Client: The target is a DUF4158 domain-containing protein from the Bacillus cereus group.

Target sequence: MTSIERTAYPRFKQNLTRKELNEIYTVTYEENQFAHRVARGTIPVFSLLVMLKSFQRLGYFPRPKDIPSVVIHHIRSSLRISNETEPNFRTKSIYRHQKVIREHLQVLPFGKDALHVATNAIYKASQVMDNPADLINVSIEELIKERYELPAFS

Starting minibinder: DKYSEIPLDGNRIIIRVRREKDLYVIRIRASDKKIFKKIKKKIKEEISAKFTVEDDTFRVSLQDLILVLEVIDDLLEGSEEPEEFFFLLLKLL

Backbone model:
Amino acid sequence: MTSIERTAYPRFKQNLTRKELNEIYTVTYEENQFAHRVARGTIPVFSLLVMLKSFQRLGYFPRPKDIPSVVIHHIRSSLRISNETEPNFRTKSIYRHQKVIREHLQVLPFGKDALHVATNAIYKASQVMDNPADLINVSIEELIKERYELPAFS
Amino acid sequence: DKYSEIPLDGNRIIIRVRREKDLYVIRIRASDKKIFKKIKKKIKEEISAKFTVEDDTFRVSLQDLILVLEVIDDLLEGSEEPEEFFFLLLKLL
């Protein structure tokens, strides 16, 4: 029986190093400008950037509780905001922010078209491979190649 | 041995799937006999080769499993959300 945990399904890396945090999760000038065009106020901008950096890494929006505290802390430090400031993911605007992030990154939401891309990829790969994890990885790679959001994995 | 149960269309259709070496054993139950006959007829039309029915059980390859699931979803007019269908398929692999 294949567990998704034994595939290459994107997830936050355990034990992120300082170098990895700097390379992956440092907010760029352009990203900061984007966030300020979309959201107003320190907490909404911070929250949007946490979601943006998470989505860039995962290809889906994670549950807030699954975001490593070290990632949140690094982004907070990158923005030079107070250590007391926490992101807020329970706002009415969260779905609008997610939509704008997808549009900004030119990513299509996961729907019927994405499902067909994934099932077709599995079908074709099954002609030359039997390993379930490899089949799943092929479908993930094809979804990313075709610029689809991945279903959220927890 | 152990079947994975997949309730569809508000439990009006239940699909049980078990892996048996290179094959998948599928058992379909439906509360409505007309829908059940329609599903079986459509499956037999789409998957004609090396297909056997044994006590409403079908033994299919992975390729045909995907077709069976798609046929059923189409007959139910896509009642399952695409993300839920995706994770269901991955679970069955």

Consultant: All the structures and outcomes we discuss are computed, and none is measured.

Client: The first mutant swaps the binder's P to S at position 82 and L to N at position 93. P82, on helix 3, rests against the target's F110, G111, K112 and L115, while the terminal L93 meets its I122.

Consultant: It scores far below the start, which stays. The complex is too uncertain to read contacts from, and either swap could be responsible.

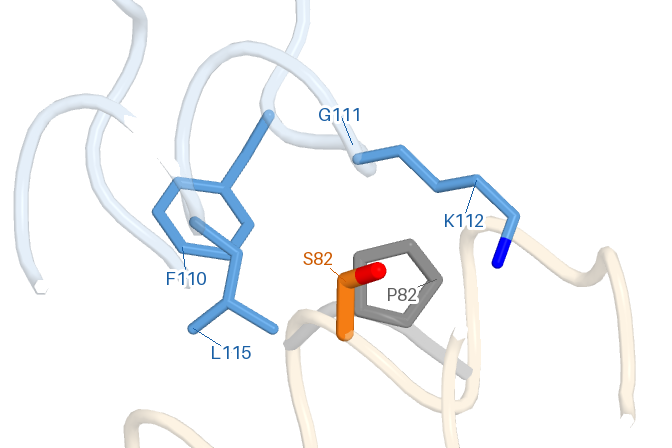
P to S at position 82 near target F110, G111, K112 and L115, with the old side chain gray, the new one orange and target residues blue. Here and below, any dashes link polar atoms that lie close in one sampled model; the text follows the consensus of the predictions, so the two can differ.

Client: What about E to Y at position 83? That helix 3 glutamate lies against the target's F110 and P151.

Consultant: Again the result is far below the start. No reliable arrangement emerges, so crowding by the ring is only a guess.

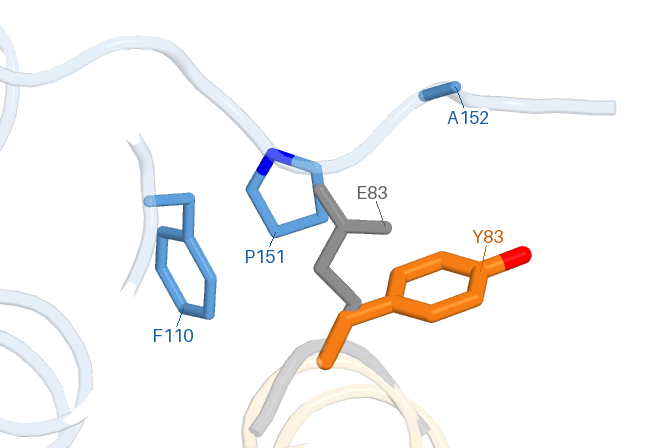
E to Y at position 83, with target F110, P151 and A152.

Client: On helix 2, E70 hydrogen-bonds to the target's T119. How does E to Q at position 70 fare?

Consultant: It scores above the start and becomes the best design so far. Q70 keeps that bond and adds one to the target's N120. An amide both donates and accepts hydrogen bonds, which probably suits these neutral polar partners.

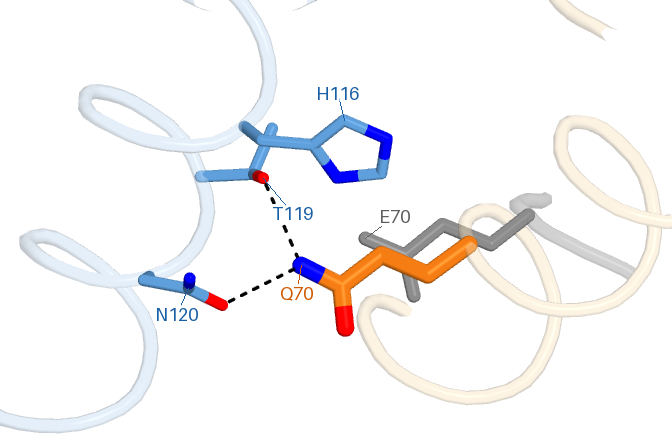
E to Q at position 70, with target H116, T119 and N120.

Client: And L to Y at position 93? The leucine now touches the target's I122 and I136.

Consultant: That falls far below the best design so far. Y93 leaves both isoleucines for the target's S3 and P132, suggesting the ring cannot fit the hydrophobic spot that leucine fills.

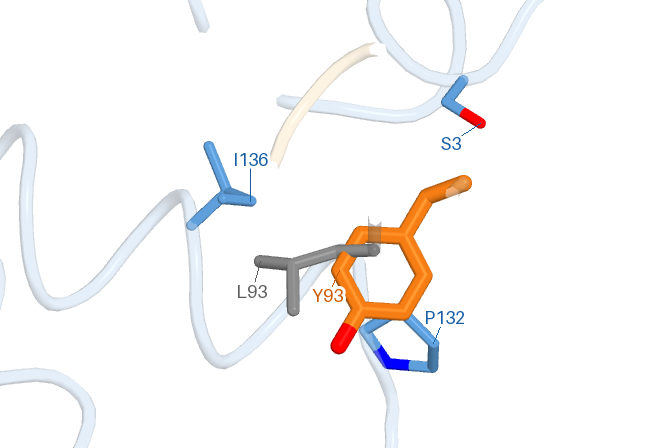
L to Y at position 93, with the old binder overlaid on the new pose and target S3, P132 and I136.

Client: Take P to L at position 82 with F to M at position 86, both on helix 3. P82 contacts the target's F110, G111 and L115, and F86 its F110, L115, A118 and P151.

Consultant: The pair scores below the best design so far. L82 trades L115 for K112, while M86 keeps the same partners. Leucine may be too bulky, or methionine may fill the space less well than a ring; the effects cannot be separated.

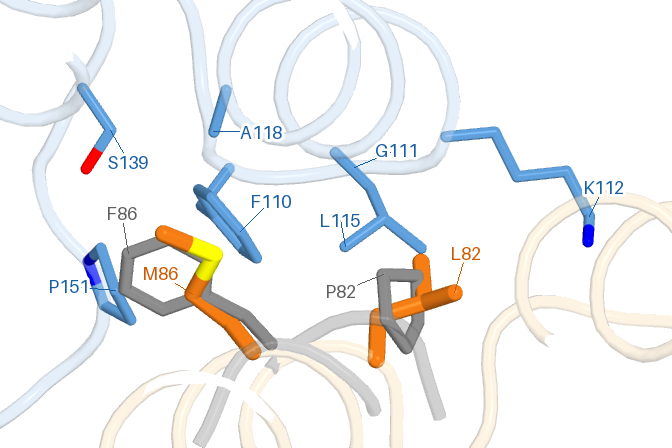
P to L at position 82 and F to M at position 86, with target F110, G111, L115, A118 and P151.

Client: Q70 hydrogen-bonds to the target's T119 and N120. What does Q to Y at position 70 do?

Consultant: It puts the mutant far below the best design so far. Y70 spreads across the target's H116, T119, N120 and Y123, but only the bond to N120 survives, and the binder's I66 loses T119. The ring probably displaces the helix.

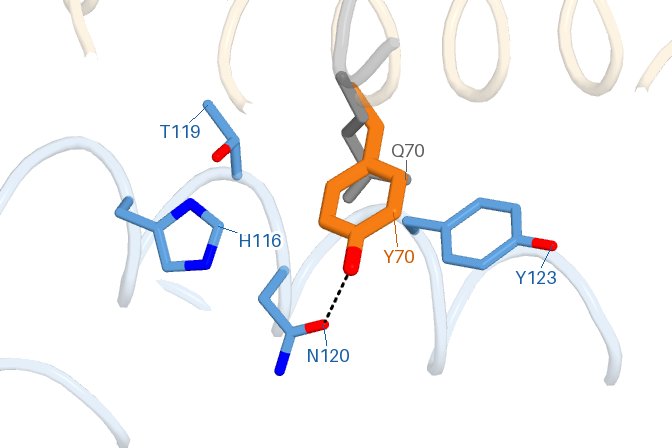
Q to Y at position 70, with the old binder overlaid on the new pose and target H116, T119, N120 and Y123.

Client: Suppose we take P to S at position 82 alone, where proline meets the target's F110, G111 and L115.

Consultant: This scores above the best design so far and is carried forward with Q70. S82 keeps those neighbours, and the binder's D73 gains a salt bridge and backbone hydrogen bond to the target's K112. Those also appeared with L82 and M86, so they cannot be the whole explanation; serine's small size may matter. The result also casts suspicion on N93 in the first mutant, though the background differs.

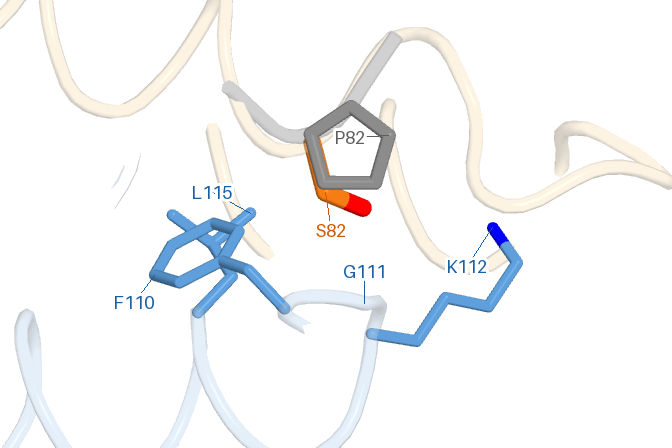
P to S at position 82, with target F110, G111, K112 and L115.

Client: How about S to N at position 79? This helix 3 serine sits against the target's G111.

Consultant: It scores level with the best design so far, so S79 stays. N79 adds a hydrogen bond to the backbone of the target's K112, perhaps merely replacing one to water.

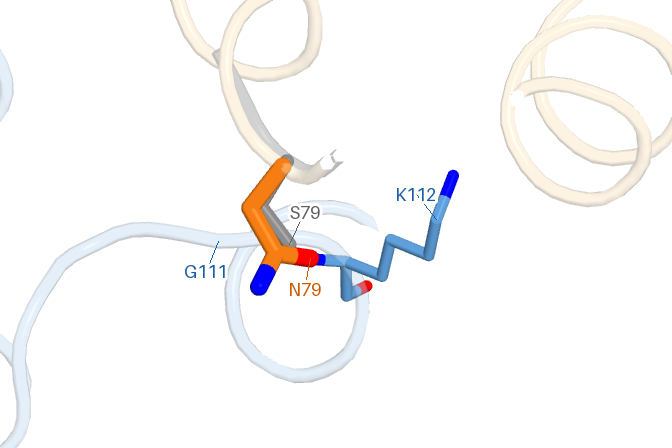
S to N at position 79, with target G111 and K112.

Client: Now Q to K at position 70. The glutamine leans on the target's H116 and bonds to its T119 and N120.

Consultant: Lysine scores far below the best design so far. It only grazes those residues and loses the bonds. Its long, charged side chain seems a poor substitute for the amide.

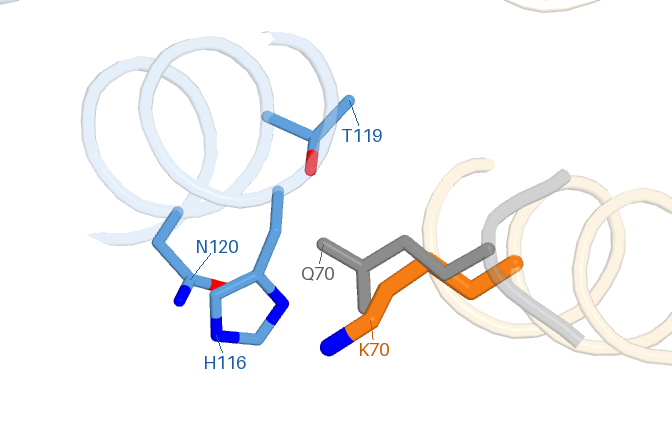
Q to K at position 70, with target H116, T119 and N120.

Client: I66, on helix 2, nestles against the target's T119, I122 and Y123. What follows from I to E at position 66?

Consultant: The mutant drops far below the best design so far. E66 hydrogen-bonds to the target's H116 and leaves I122 and Y123. The binder shifts, probably because burying a charge on that hydrophobic patch is costly.

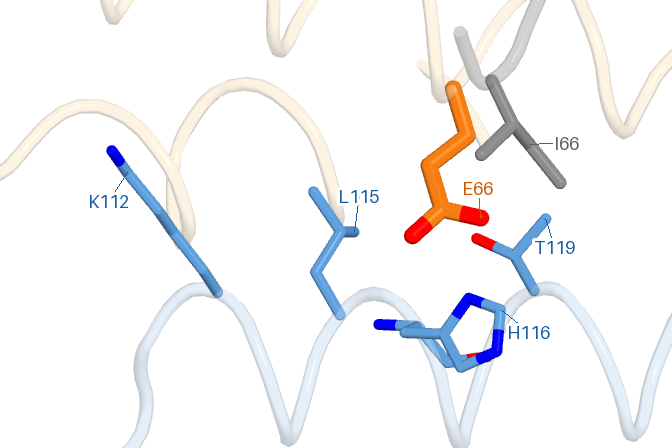
I to E at position 66, with the old binder overlaid on the new pose and target K112, L115, H116 and T119.

Client: Consider D to F at position 73 with L to K at position 90. D73, on helix 2, bonds to the target's K112 and touches its L115. L90, on helix 3, meets its I4 and I136.

Consultant: Together they score far below the best design so far. F73 stays near both partners but loses the salt bridge and backbone bond, while K90 brings a charge beside the isoleucines. Either could account for the drop.

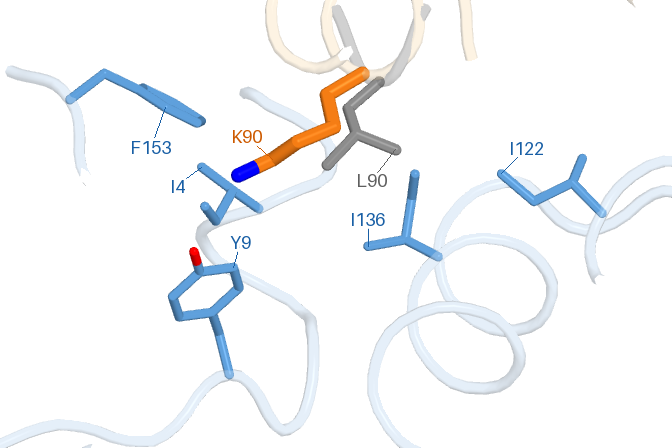
L to K at position 90, with target I4, Y9, I122, I136 and F153.

Client: And I to F at position 66, replacing the isoleucine against the target's T119, I122 and Y123?

Consultant: Phenylalanine lands far below the best design so far. It retains only I122, and the binder's Q63 and Q70 lose hydrogen bonds to the target's S126 and N120, respectively. Shape seems to matter here as well as hydrophobicity.

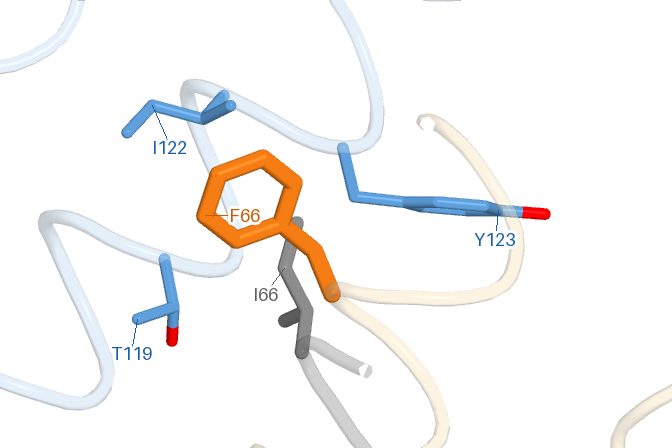
I to F at position 66, with target T119, I122 and Y123.

Client: Another mutant combines D to E at position 73 and L to V at position 93. D73 has its salt bridge to the target's K112, and L93 currently touches its L135 and I136.

Consultant: It scores far below the best design so far. E73 keeps the backbone bond but not the salt bridge, and V93 exchanges I136 for the target's P132. Side-chain length may matter at either site, but neither swap is isolated.

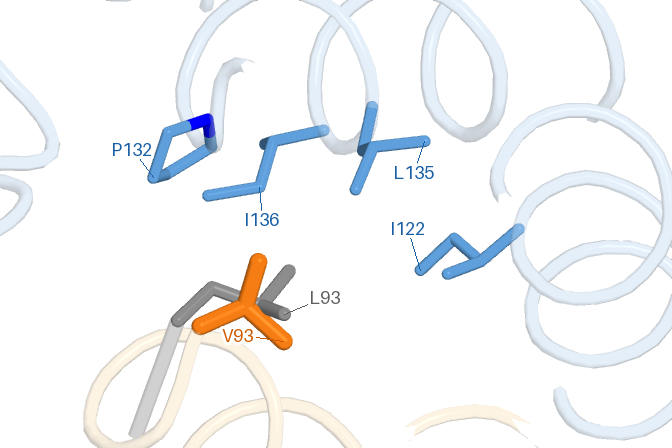
L to V at position 93, with target I122, P132, L135 and I136.

Client: What of S to Y at position 79 with L to V at position 89? S79 touches the target's G111, and L89, on helix 3, just brushes its T119 and I122.

Consultant: The result is far below the best design so far. Y79 finds no stable partner, V89 remains marginal, and the binder's G78 loses a backbone bond to the target's K112. The ring may disturb that region, or valine may weaken the helix.

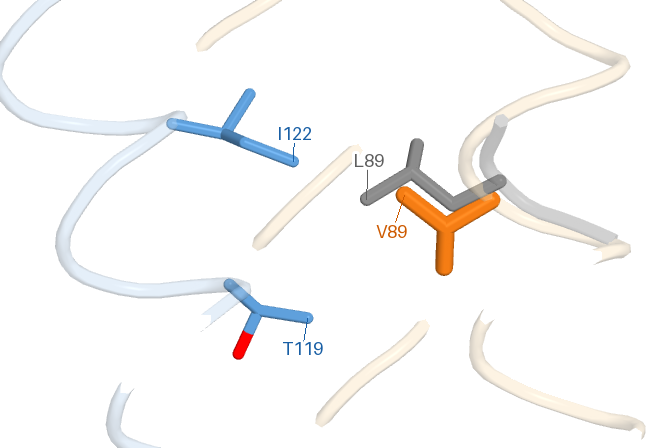
L to V at position 89, with target T119 and I122.

Client: How does E to K at position 83 compare? The glutamate still lies along the target's F110 and P151.

Consultant: The two score about the same, and E83 stays. K83 has the same neighbours, so the contact probably depends on the side chain's carbon stem more than its charge.

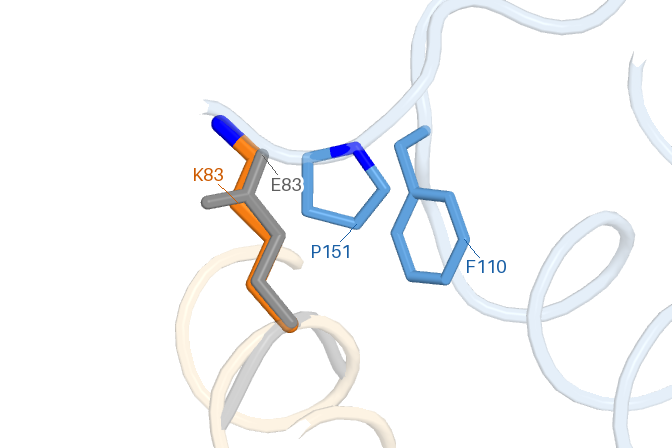
E to K at position 83, with target F110 and P151.

Client: Take F to L at position 85 and F to L at position 87, on helix 3. F85 touches the target's L115, and F87 covers its I4, Y9, P151, A152 and F153.

Consultant: This mutant scores above the best design so far, and both leucines are kept. L85 holds L115 and L87 retains only P151, but the binder's F86 gains the target's L115, S139 and L143. Smaller neighbours may let F86 settle deeper, though neither swap can take the credit alone.

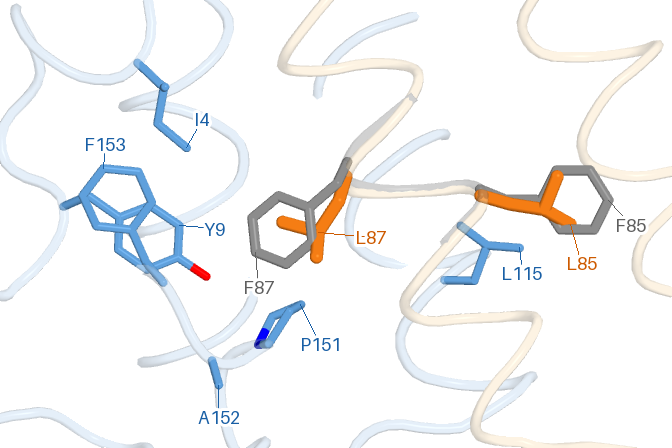
F to L at positions 85 and 87, with target I4, Y9, L115, P151, A152 and F153.

Client: And E to Q at position 83, still beside the target's F110 and P151?

Consultant: It ties, roughly, with the best design so far and is not kept. Q83 retains both contacts and hydrogen-bonds to the backbone of F110, to no evident benefit. Slender, flexible residues seem interchangeable here.

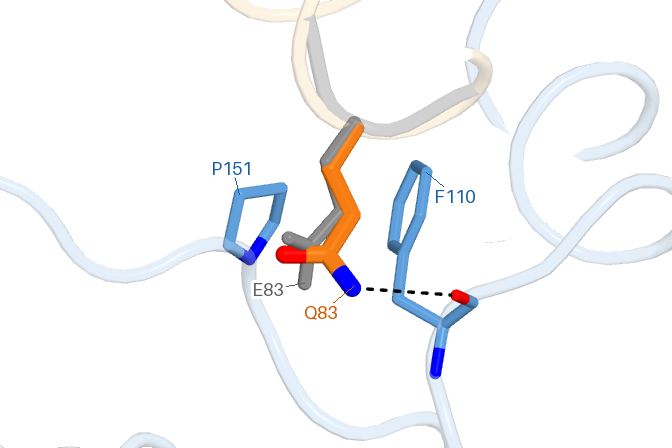
E to Q at position 83, with target F110 and P151.

Client: What about E to Q at position 77, a loop residue that only skims the target's K112?

Consultant: It scores on a par with the best design so far, so E77 remains. Q77 is just as peripheral, which likely explains why the charge matters little.

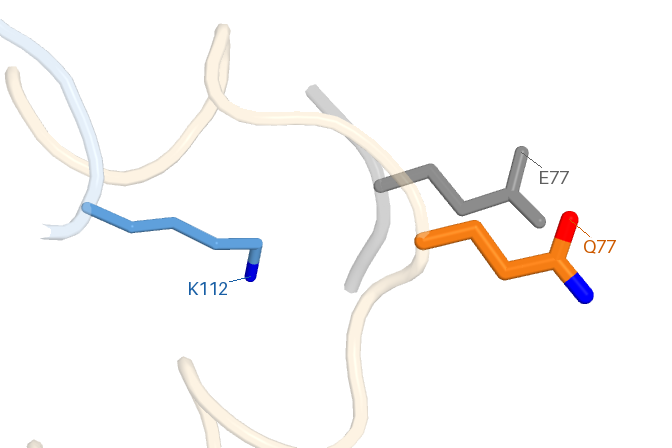
E to Q at position 77, with target K112.

Client: Which design is best overall?

Consultant: The one carrying Q70, S82, L85 and L87. It scores far above the start, and its interface is predicted with confidence.

Final sequence: DKYSEIPLDGNRIIIRVRREKDLYVIRIRASDKKIFKKIKKKIKEEISAKFTVEDDTFRVSLQDLILVLQVIDDLLEGSEESEELFLLLLKLL

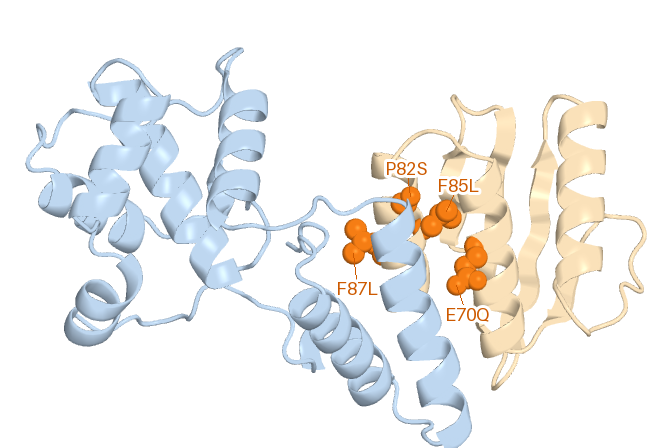
The final complex, with the target pale blue, the binder pale orange and the side chains that differ from the start as orange spheres.

Client: What does this target want from a binder?

Consultant: On helix 2, the predictions favor isoleucine at 66 against the target's I122 and Y123, glutamine at 70 for its T119 and N120, and aspartate at 73 for its K112. On helix 3, they favor a small serine at 82 and leucines flanking F86, which sits among the target's F110, L115, A118 and L143. Leucines at 90 and 93 cover the target's I136. The support for binder positions 73, 85, 86, 87 and 90 comes only from paired swaps.

The binder can vary among the flexible polar residues tried at 77, 79 and 83. The predictions argue against aromatic rings at 66, 70, 83 and 93, and against charge at 66 or 70. Extra contacts count for little unless the side chain fits.